# Side-chain swaps in an antibody against a Planctomycetaceae protein

The target was a carboxypeptidase regulatory-like domain-containing protein from Planctomycetaceae.

Target sequence: MNSVRQTSLSLFARISMICGLVAFTGCGGSGDPIPMLVPVTGMVEYLGKPLAGAAVSFSPQQAAETGSQRTSLGRTDENGVFTLMYNADYEGAIIGSHIVRISKLEGTDEEPGGEMLPSKYNAQSTLTETVSADGTNDFFFQLKK

Starting antibody Fv, numbered sequentially along each chain: VH: DVQLQESGPGLVKPSQSLSLTCTVTGYSDIEFLILNWIRQFPGNKLEWMGYIDAFEKTYYNPSLKSRISITRDTSKNQFFLQLNSVTTEDTATYYCAIIHDDLDYWGQGTLVTVSA VL: DIVLTQSPTIMSVSPGEKVTLTCSASSSVSNNLLYWYQQKPGSSPKVWIYSASKLASGVPARFSGSGSGTSYSLTISSMEAEDAASYFCLQTSKAPYTFGGGTKLELK

Here is the predicted structure of the unmutated complex.
């Protein structure tokens, strides 16, 4: 059974919408090669307690072999545990040295406050970690005021 | 040092859109900044308009929420404000600002006059 | 919304006098998210006090901040000519962020 579902029989209309500038050029393709990635996990505490709902970013200080220098992101769970995602599809981070930033907003999702953590952990961070090809990449951050 | 500078048209006609750019220098990874837009009316009243956070999530003043859009372009080290359907009540000096404890920087401000 | 009330709107003070500016909130504000700004004509606001009581870099020691909950103040122990400016409080405890209406401090 070939699914000839032609809900897209207006193919020209969809091509025109995607390529509103030029009909058959890519629409700013993001088919960049994926570099070698390794899994990265960790935990965040603030003032001795697990910090839930914090954003953790690892920004490579040097580009990978593909030229990518993409930041990997994670969010801590109720136990303060995070796993990094390189993008929506791939776990992990580029191998090498990273600047680490950790951010948590005050308030609620509907009425958020300002940044709860000192700037030394985010906008002015000098925290560094090295992501290794053949080591355990499980990092523990104990944040203070 | 981090520096912020607003740019855009100083005169906008009623019912049109106001578009401003905030350019950041002295900071290499603007995607990690929380950037606020603030305006100051004639008579000096300050109003927070909204911000964009490190994940591009936006929070807007309810007084503006149907008219306002805040975006960014990290490749240009820029943030953007758009305010639709302006009236003369939108005449103000517009600032972009970082507000986080001692990390507190405001642009010099740009006056936007809404006049026929 | 958290409404911040500053009064009086204008205050005239002689050199050497003690100055106290107040900022009252309609509901509680986390004191680490309460700011004071100084603004002179033609300039953008500059952070003067953050976290309710911490002086920004370069702010003279004659300034101090205090308060918690719904009541905050900025104090100048001895008024100087360069202190003439408008002063605004700001809360960032929850969105929408709100400013006080300001107090214009003038030298008598």
């Amino acid at each position: 059974m070939n699914s000839v579902r032609q809900t897209s029989l207006s193919l020209f209309a969809r091509i025109s919408m995607i390529c509103g500038l030029v009909a058959f050029t890519g629409c700013g393709g993001s088919g960049d090669p994926i570099p070698m990635l390794v899994p990265v996990t960790g935990m965040v505490e603030y003032l001795g307690k697990p910090l839930a709902g914090a954003a953790v970013s690892f920004s490579p200080q040097q580009a990978a072999e593909t030229g990518s220098q993409r930041t990997s992101l994670g969010r801590t769970d109720e136990n303060g545990v995070f796993t990094l995602m390189y993008n929506a599809d791939y776990e992990g981070a580029i191998i090498g040295s990273h600047i680490v930033r950790i951010s948590k907003l005050e308030g609620t999702d509907e009425e958020p406050g300002g940044e709860m953590l000192p700037s030394k952990y985010n906008a002015q961070s000098t925290l560094t970690e090295t992501v290794s090809a053949d080591g355990t990449n499980d990092f523990f951050f104990q944040l203070k005021k | 040092d981090v520096q912020l500078q607003e740019s855009g048209p100083g005169l906008v006609k009623p019912s049109q859109s106001l578009s401003l750019t905030c350019t950041v220098t002295g900071y290499s990874d603007i995607e990690f900044l929380i950037l606020n837009w603030i305006r100051q009316f004639p008579g000096n009243k300050l109003e927070w308009m909204g911000y964009i956070d490190a994940f591009e999530k936006t929070y807007y003043n309810p007084s503006l929420k149907s008219r306002i859009s805040i975006t960014r372009d990290t490749s240009k080290n820029q943030f953007f404000l758009q305010l639709n359907s302006v009236t003369t009540e939108d005449t103000a000096t517009y600032y972009c600002a970082i507000i986080h404890d001692d990390l507190d920087y405001w642009g010099q401000g740009t006056l936007v006059t809404v006049s026929a | 919304d958290i409404v911040l009330t500053q009064s009086p709107t204008i205050m005239s003070v002689s050199p050497g006098e003690k100055v106290t500016l107040t900022c009252s909130a309609s509901s509680s504000v986390s004191n680490n998210l309460l700011y004071w700004y100084q603004q002179k004509p033609g300039s953008s606001p500059k952070v003067w006090i953050y976290s309710a009581s911490k002086l920004a870099s370069g702010v003279p020691a004659r300034f101090s901040g205090s308060g918690s909950g719904t009541s905050y103040s900025l104090t100048i122990s001895s008024m100087e000519a360069e202190d003439a400016a408008s002063y605004f409080c700001l809360q960032t405890s929850k969105a929408p962020y709100t400013f006080g209406g300001g107090t214009k401090l003038e030298l008598k």

The structures here were modeled rather than measured, so read every effect on binding as a prediction.

## The heavy-chain CDR-H1 and CDR-H2 loops

Heavy-chain L33N replaced a leucine that only grazed the target's Ala123. This variant probably bound far less strongly than the starting design, according to the prediction, and was dropped. It had no reliable pose to inspect. So faint a contact hardly explains the loss, though the leucine may have supported the loop itself.

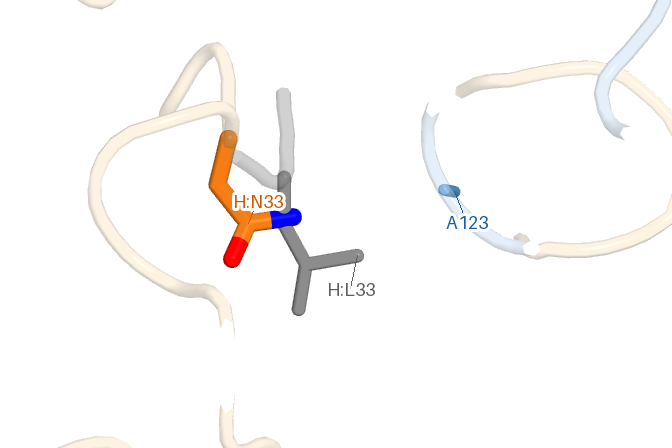
Heavy-chain L33N near the target's Ala123, with the old side chain in gray, the new one in orange and the target in blue. In every panel, a dashed line is a polar contact in that particular model; the text goes by what most predictions agree on, which may be fewer bonds.

Heavy-chain Y27F/Y59N changed two tyrosines. Tyr27 lay against the target's Ala123 and hydrogen-bonded to its backbone, while Tyr59 rested on the target's Pro112. The predicted effect on binding was unfavorable, and neither swap was kept. The pose was again uncertain. Losing a hydroxyl at 27 or a ring at 59 could each have been responsible.

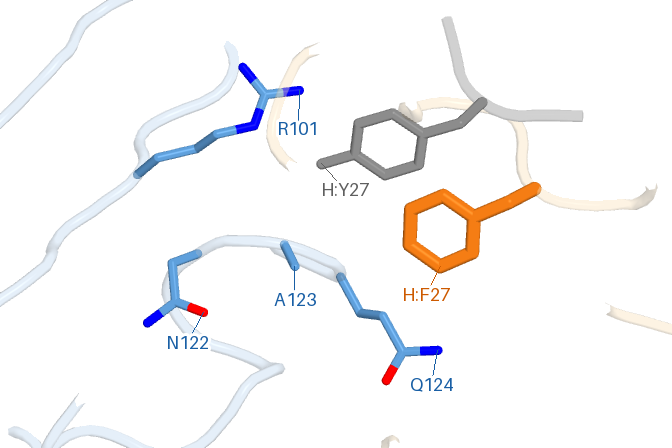
Heavy-chain Y27F with the target's Arg101, Asn122, Ala123 and Gln124.

## Light-chain position 97

Light-chain Y97F removed the hydroxyl from a CDR-L3 tyrosine that hydrogen-bonded to the backbone of the target's Gly113 and Gly114 and leaned on Gly113. With Y97F in place, the modeled binder appeared to outbind the starting design, and it became the parent sequence. Phe97 lay against both glycines. Glycine leaves the backbone open to a flat ring, and the hydroxyl's bonds may not have repaid the cost of shedding its water.

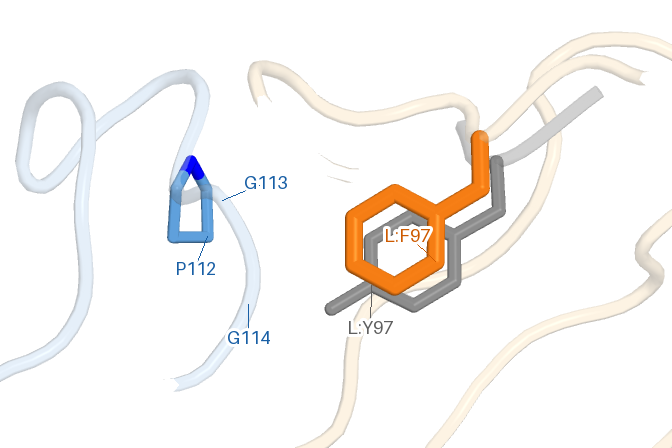
Light-chain Y97F beside the target's Pro112, Gly113 and Gly114.

Light-chain F97D traded that ring on the glycines for a short, charged side chain. The variant was predicted to bind less strongly, so Phe97 stayed. Asp97 made no lasting contact with the target. Elsewhere, heavy-chain Tyr27 gained a hydrogen bond to the target's Arg101, and heavy-chain Asp29 gained one to Ser59 while settling against Arg101. These apparently could not make up for the ring.

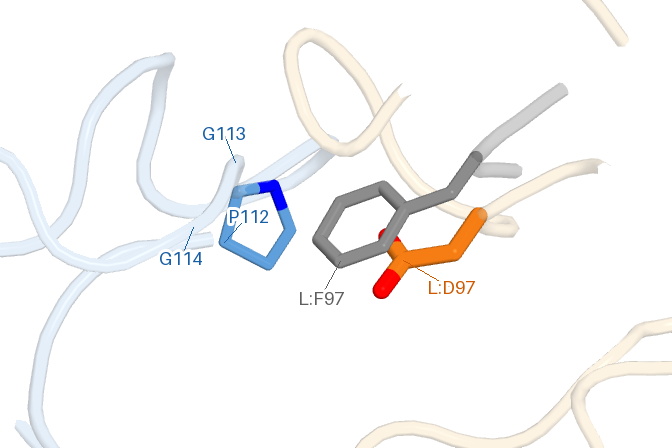
Light-chain F97D beside the target's Pro112, Gly113 and Gly114.

## CDR-H1 and the other binding loops

The next variant joined heavy-chain Y27I with light-chain S30Y. Tyr27 had held the target's Ala123 by packing and a backbone hydrogen bond, whereas Ser30 just reached the target's Glu106 in this parent. The computed effect on binding was unfavorable, and both swaps were discarded. Tyr30 packed against Glu106, but Ile27 scarcely met Ala123. Both variants lacking Tyr27 fared worse, which hints that it mattered, although neither changed it alone.

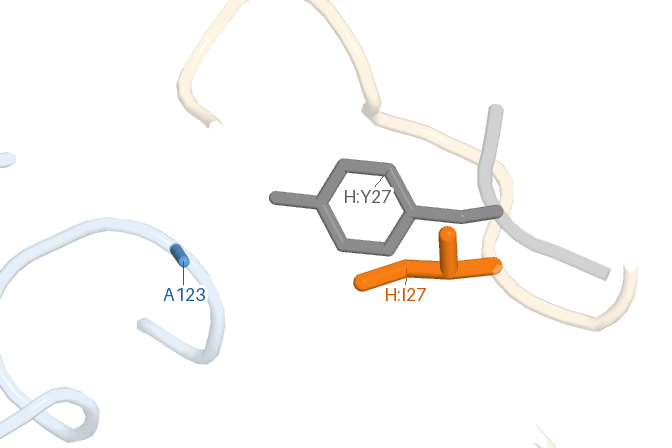
Heavy-chain Y27I near the target's Ala123.

Heavy-chain E31S shortened a glutamate that brushed the target's Thr71. With E31S in place, the binder was predicted to roughly match the parent sequence, which was retained. Ser31 found no steady partner, and light-chain Lys54 came near the like-charged Lys145 of the target. The glutamate had probably contributed little.

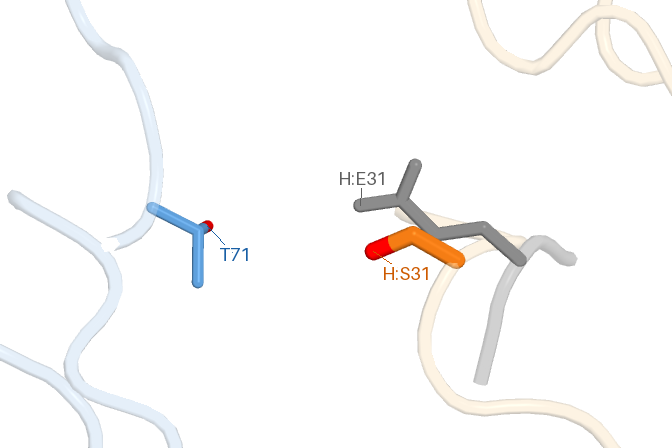
Heavy-chain E31S near the target's Thr71.

Heavy-chain F32W/Y59R replaced the rings resting on the target's Arg101 and Pro112, respectively. This variant was expected to bind far less strongly and was set aside. No trustworthy pose emerged. Tryptophan may have been too bulky, or arginine a poor substitute for a ring against proline, but the two effects could not be separated.

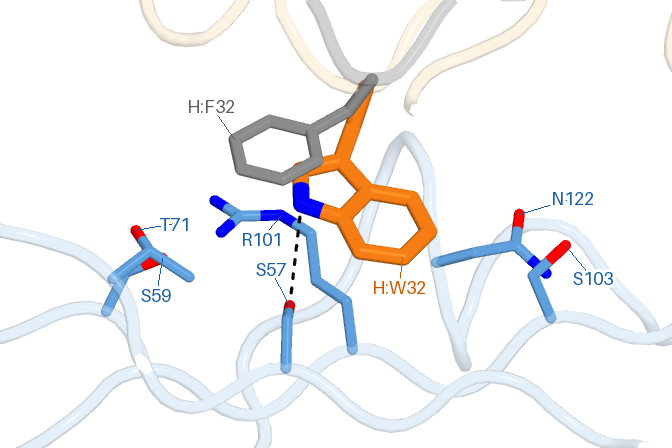
Heavy-chain F32W with the target's Ser57, Ser59, Thr71, Arg101, Ser103 and Asn122.

Heavy-chain D102S came together with light-chain F97Y. Asp102, in CDR-H3, lightly touched the target's Ser119 and Gln124, and Phe97 covered its two glycines. The pair was predicted to be unfavorable for binding and was not kept. Ser102 only skimmed Gln124, while Tyr97 regained its backbone hydrogen bonds. Undoing the earlier Y97F gain could account for the decline, leaving the serine's own effect unknown.

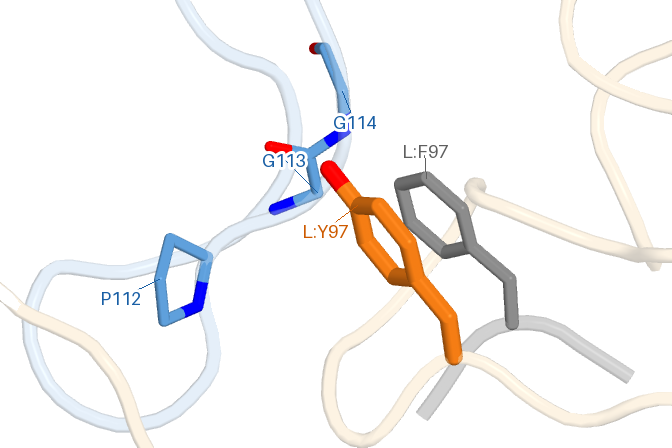
Light-chain F97Y beside the target's Pro112, Gly113 and Gly114.

## Heavy-chain position 100

Heavy-chain H100Q changed a CDR-H3 histidine that sat against the target's Glu115 and Ser119 and hydrogen-bonded to the backbone of Leu117. With H100Q in place, the binder appeared in the model to outbind the parent sequence, and the swap was carried forward.

Gln100 kept only the Glu115 contact, but its neighbors gained. Heavy-chain Asp101 packed on the target's Pro118, and heavy-chain Asp102 hydrogen-bonded to both the side chain and backbone of Ser119. A slimmer, flexible residue may have let the loop settle closer.

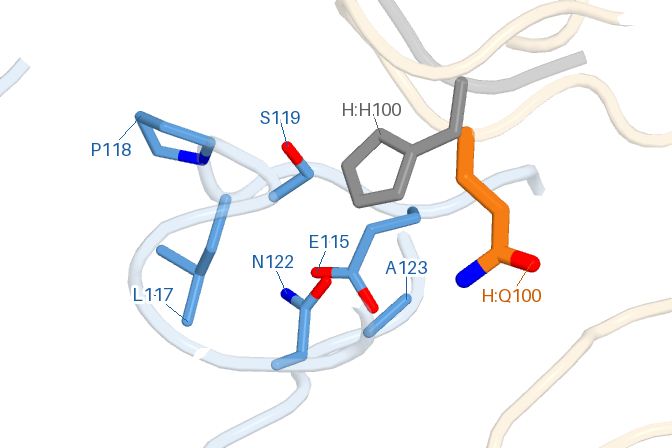
Heavy-chain H100Q with the target's Glu115, Leu117, Pro118, Ser119, Asn122 and Ala123.

Heavy-chain Q100R put a positive charge where glutamine had met the target's Glu115. The variant was predicted to bind far less strongly, so Gln100 remained. Despite the opposite charge nearby, no dependable pose was found. Arginine may have been too long for a site where glutamine also did better than the bulkier histidine.

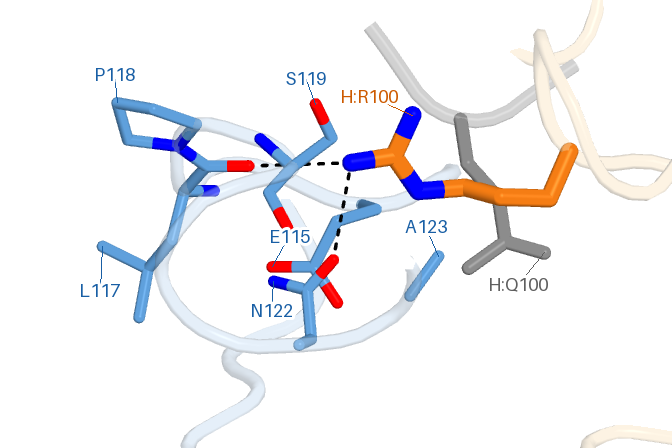
Heavy-chain Q100R with the target's Glu115, Leu117, Pro118, Ser119, Asn122 and Ala123.

## CDR-L3 and the heavy-chain loops

Light-chain A95R enlarged an alanine that nestled against the target's Pro112 and shared a backbone-to-backbone hydrogen bond with it. The modeled effect on binding was strongly unfavorable, and the swap was dropped. Arg95 still packed on Pro112 and hydrogen-bonded to the backbone of both Glu110 and Pro112, but light-chain Lys94 stopped packing on the target's Glu111. The long side chain may have disturbed its neighbor, though the contacts only partly explain so large a loss.

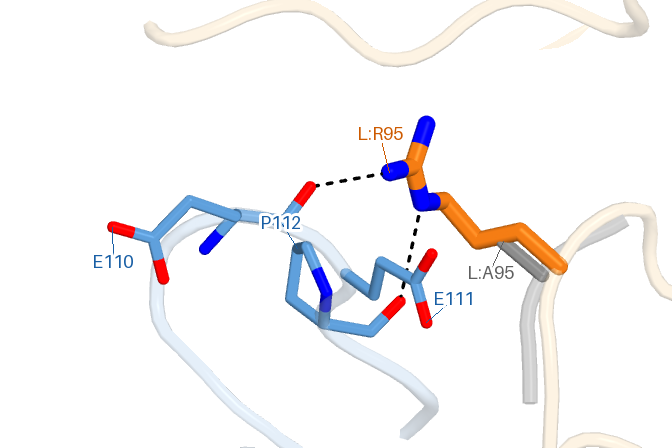
Light-chain A95R beside the target's Glu110, Glu111 and Pro112.

Heavy-chain A54Q lengthened a CDR-H2 residue that had no stable contact with the target. With A54Q in place, the binder was computed to outbind the parent sequence and took over that role. Gln54 hydrogen-bonded to the target's Ser103, so the gain likely came from reaching a polar strand residue that alanine could not.

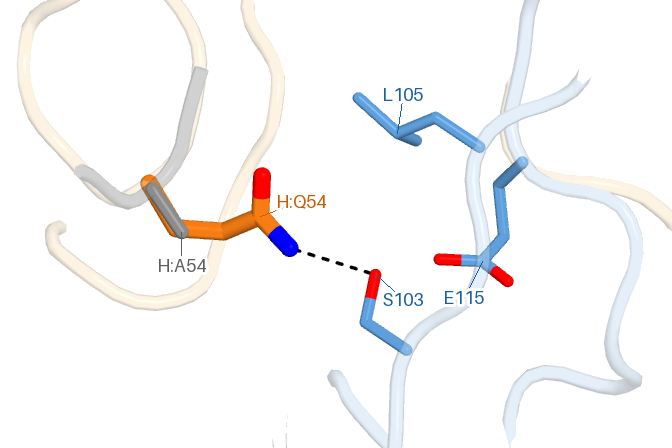
Heavy-chain A54Q with the target's Ser103, Leu105 and Glu115.

Heavy-chain D102N was paired with light-chain A95V. Asp102 had been hydrogen-bonded to the side chain and backbone of the target's Ser119, and Ala95 held its Pro112. The variant was predicted to bind far less strongly, and the parent sequence stood.

Val95 preserved the Pro112 contacts, but Asn102 left Ser119 for the target's Gln124, and the pose shifted. Heavy-chain Tyr27 lost Ala123 and heavy-chain Gln100 lost Glu115. In exchange, heavy-chain Asp29 bonded to the target's Ser57 and Thr71, and heavy-chain Phe32 met its Ile102. Carboxylates accept hydrogen bonds better than amides, which makes D102N a plausible cause, though it was not tested alone.

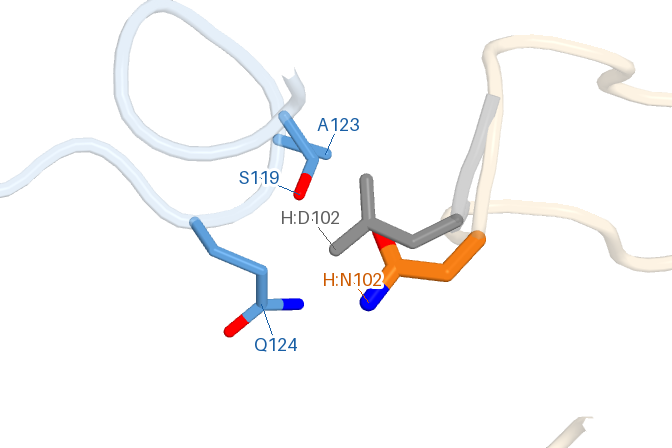
Heavy-chain D102N with the target's Ser119, Ala123 and Gln124, the old binder laid onto the new pose.

Heavy-chain D53Y was also paired with light-chain A95V. Asp53, in CDR-H2, made only glancing contact with the target's Leu105, while Ala95 again held Pro112. The predicted effect on binding was favorable, and both swaps were kept.

Tyr53 packed on Leu105 and hydrogen-bonded to the target's Ser103, as heavy-chain Gln54 lost its own bond there. Val95 kept Pro112 and added packing on the target's Glu111, which light-chain Lys94 gave up. Heavy-chain Ile34 gained the target's Glu115 and Gln100 bonded to its Asn122, while heavy-chain Phe55 left its Ala55. A ring plausibly suits leucine better than a carboxylate does, but neither swap can take sole credit. Valine was evidently tolerable here, adding to the suspicion of D102N.

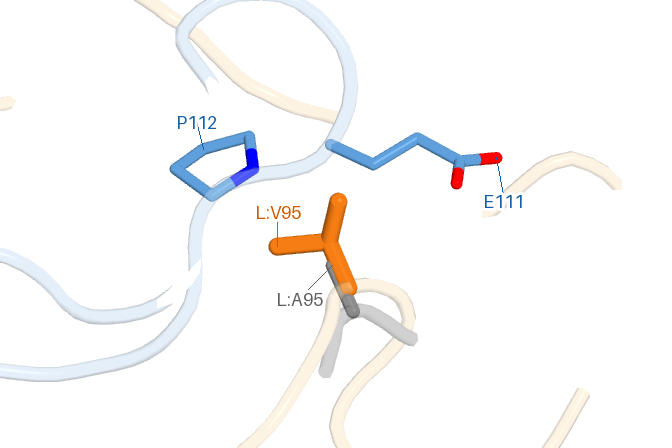
Light-chain A95V beside the target's Glu111 and Pro112.

## What this target wants from a binder

The best design carried heavy-chain D53Y/A54Q/H100Q and light-chain A95V/Y97F. It had a confidently modeled interface and was predicted to bind far better than the starting antibody.

Final sequence: VH: DVQLQESGPGLVKPSQSLSLTCTVTGYSDIEFLILNWIRQFPGNKLEWMGYIYQFEKTYYNPSLKSRISITRDTSKNQFFLQLNSVTTEDTATYYCAIIQDDLDYWGQGTLVTVSA VL: DIVLTQSPTIMSVSPGEKVTLTCSASSSVSNNLLYWYQQKPGSSPKVWIYSASKLASGVPARFSGSGSGTSYSLTISSMEAEDAASYFCLQTSKVPFTFGGGTKLELK

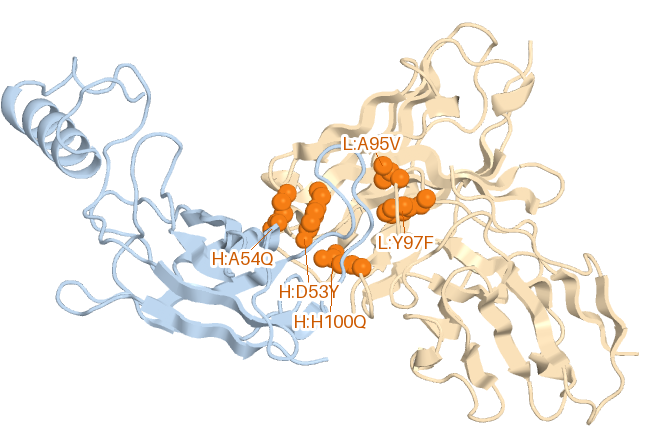
The final complex, with the target in pale blue, the binder in pale orange and the side chains that differ from the start as orange spheres.

The predictions favor a close fit along the target's long loop. On the light chain, that means phenylalanine at 97 against Gly113, a compact nonpolar residue at 95 on Pro112, and backbone hydrogen bonds from 92 and 95. On the heavy chain, they favor glutamine at 100 beside Glu115 and, more tentatively, aspartate at 102 for Ser119.

Heavy-chain CDR-H2 seems to need enough reach to hydrogen-bond with the target's Ser103, supplied first by Gln54 and later by Tyr53, which also covered Leu105. Heavy-chain Tyr27, Phe32 and Tyr59 look worth keeping against Ala123, Arg101 and Pro112, though they were only changed in pairs. Two untested salt bridges also persisted, from heavy-chain Asp29 to the target's Arg101 and from light-chain Lys94 to its Glu111.

The predictions argue against arginine at heavy-chain 100 or light-chain 95, even with target glutamates nearby, and against aspartate at light-chain 97 or asparagine at heavy-chain 33. An extra hydrogen bond did not ensure a better design, and a residue with little target contact was not always safe to change.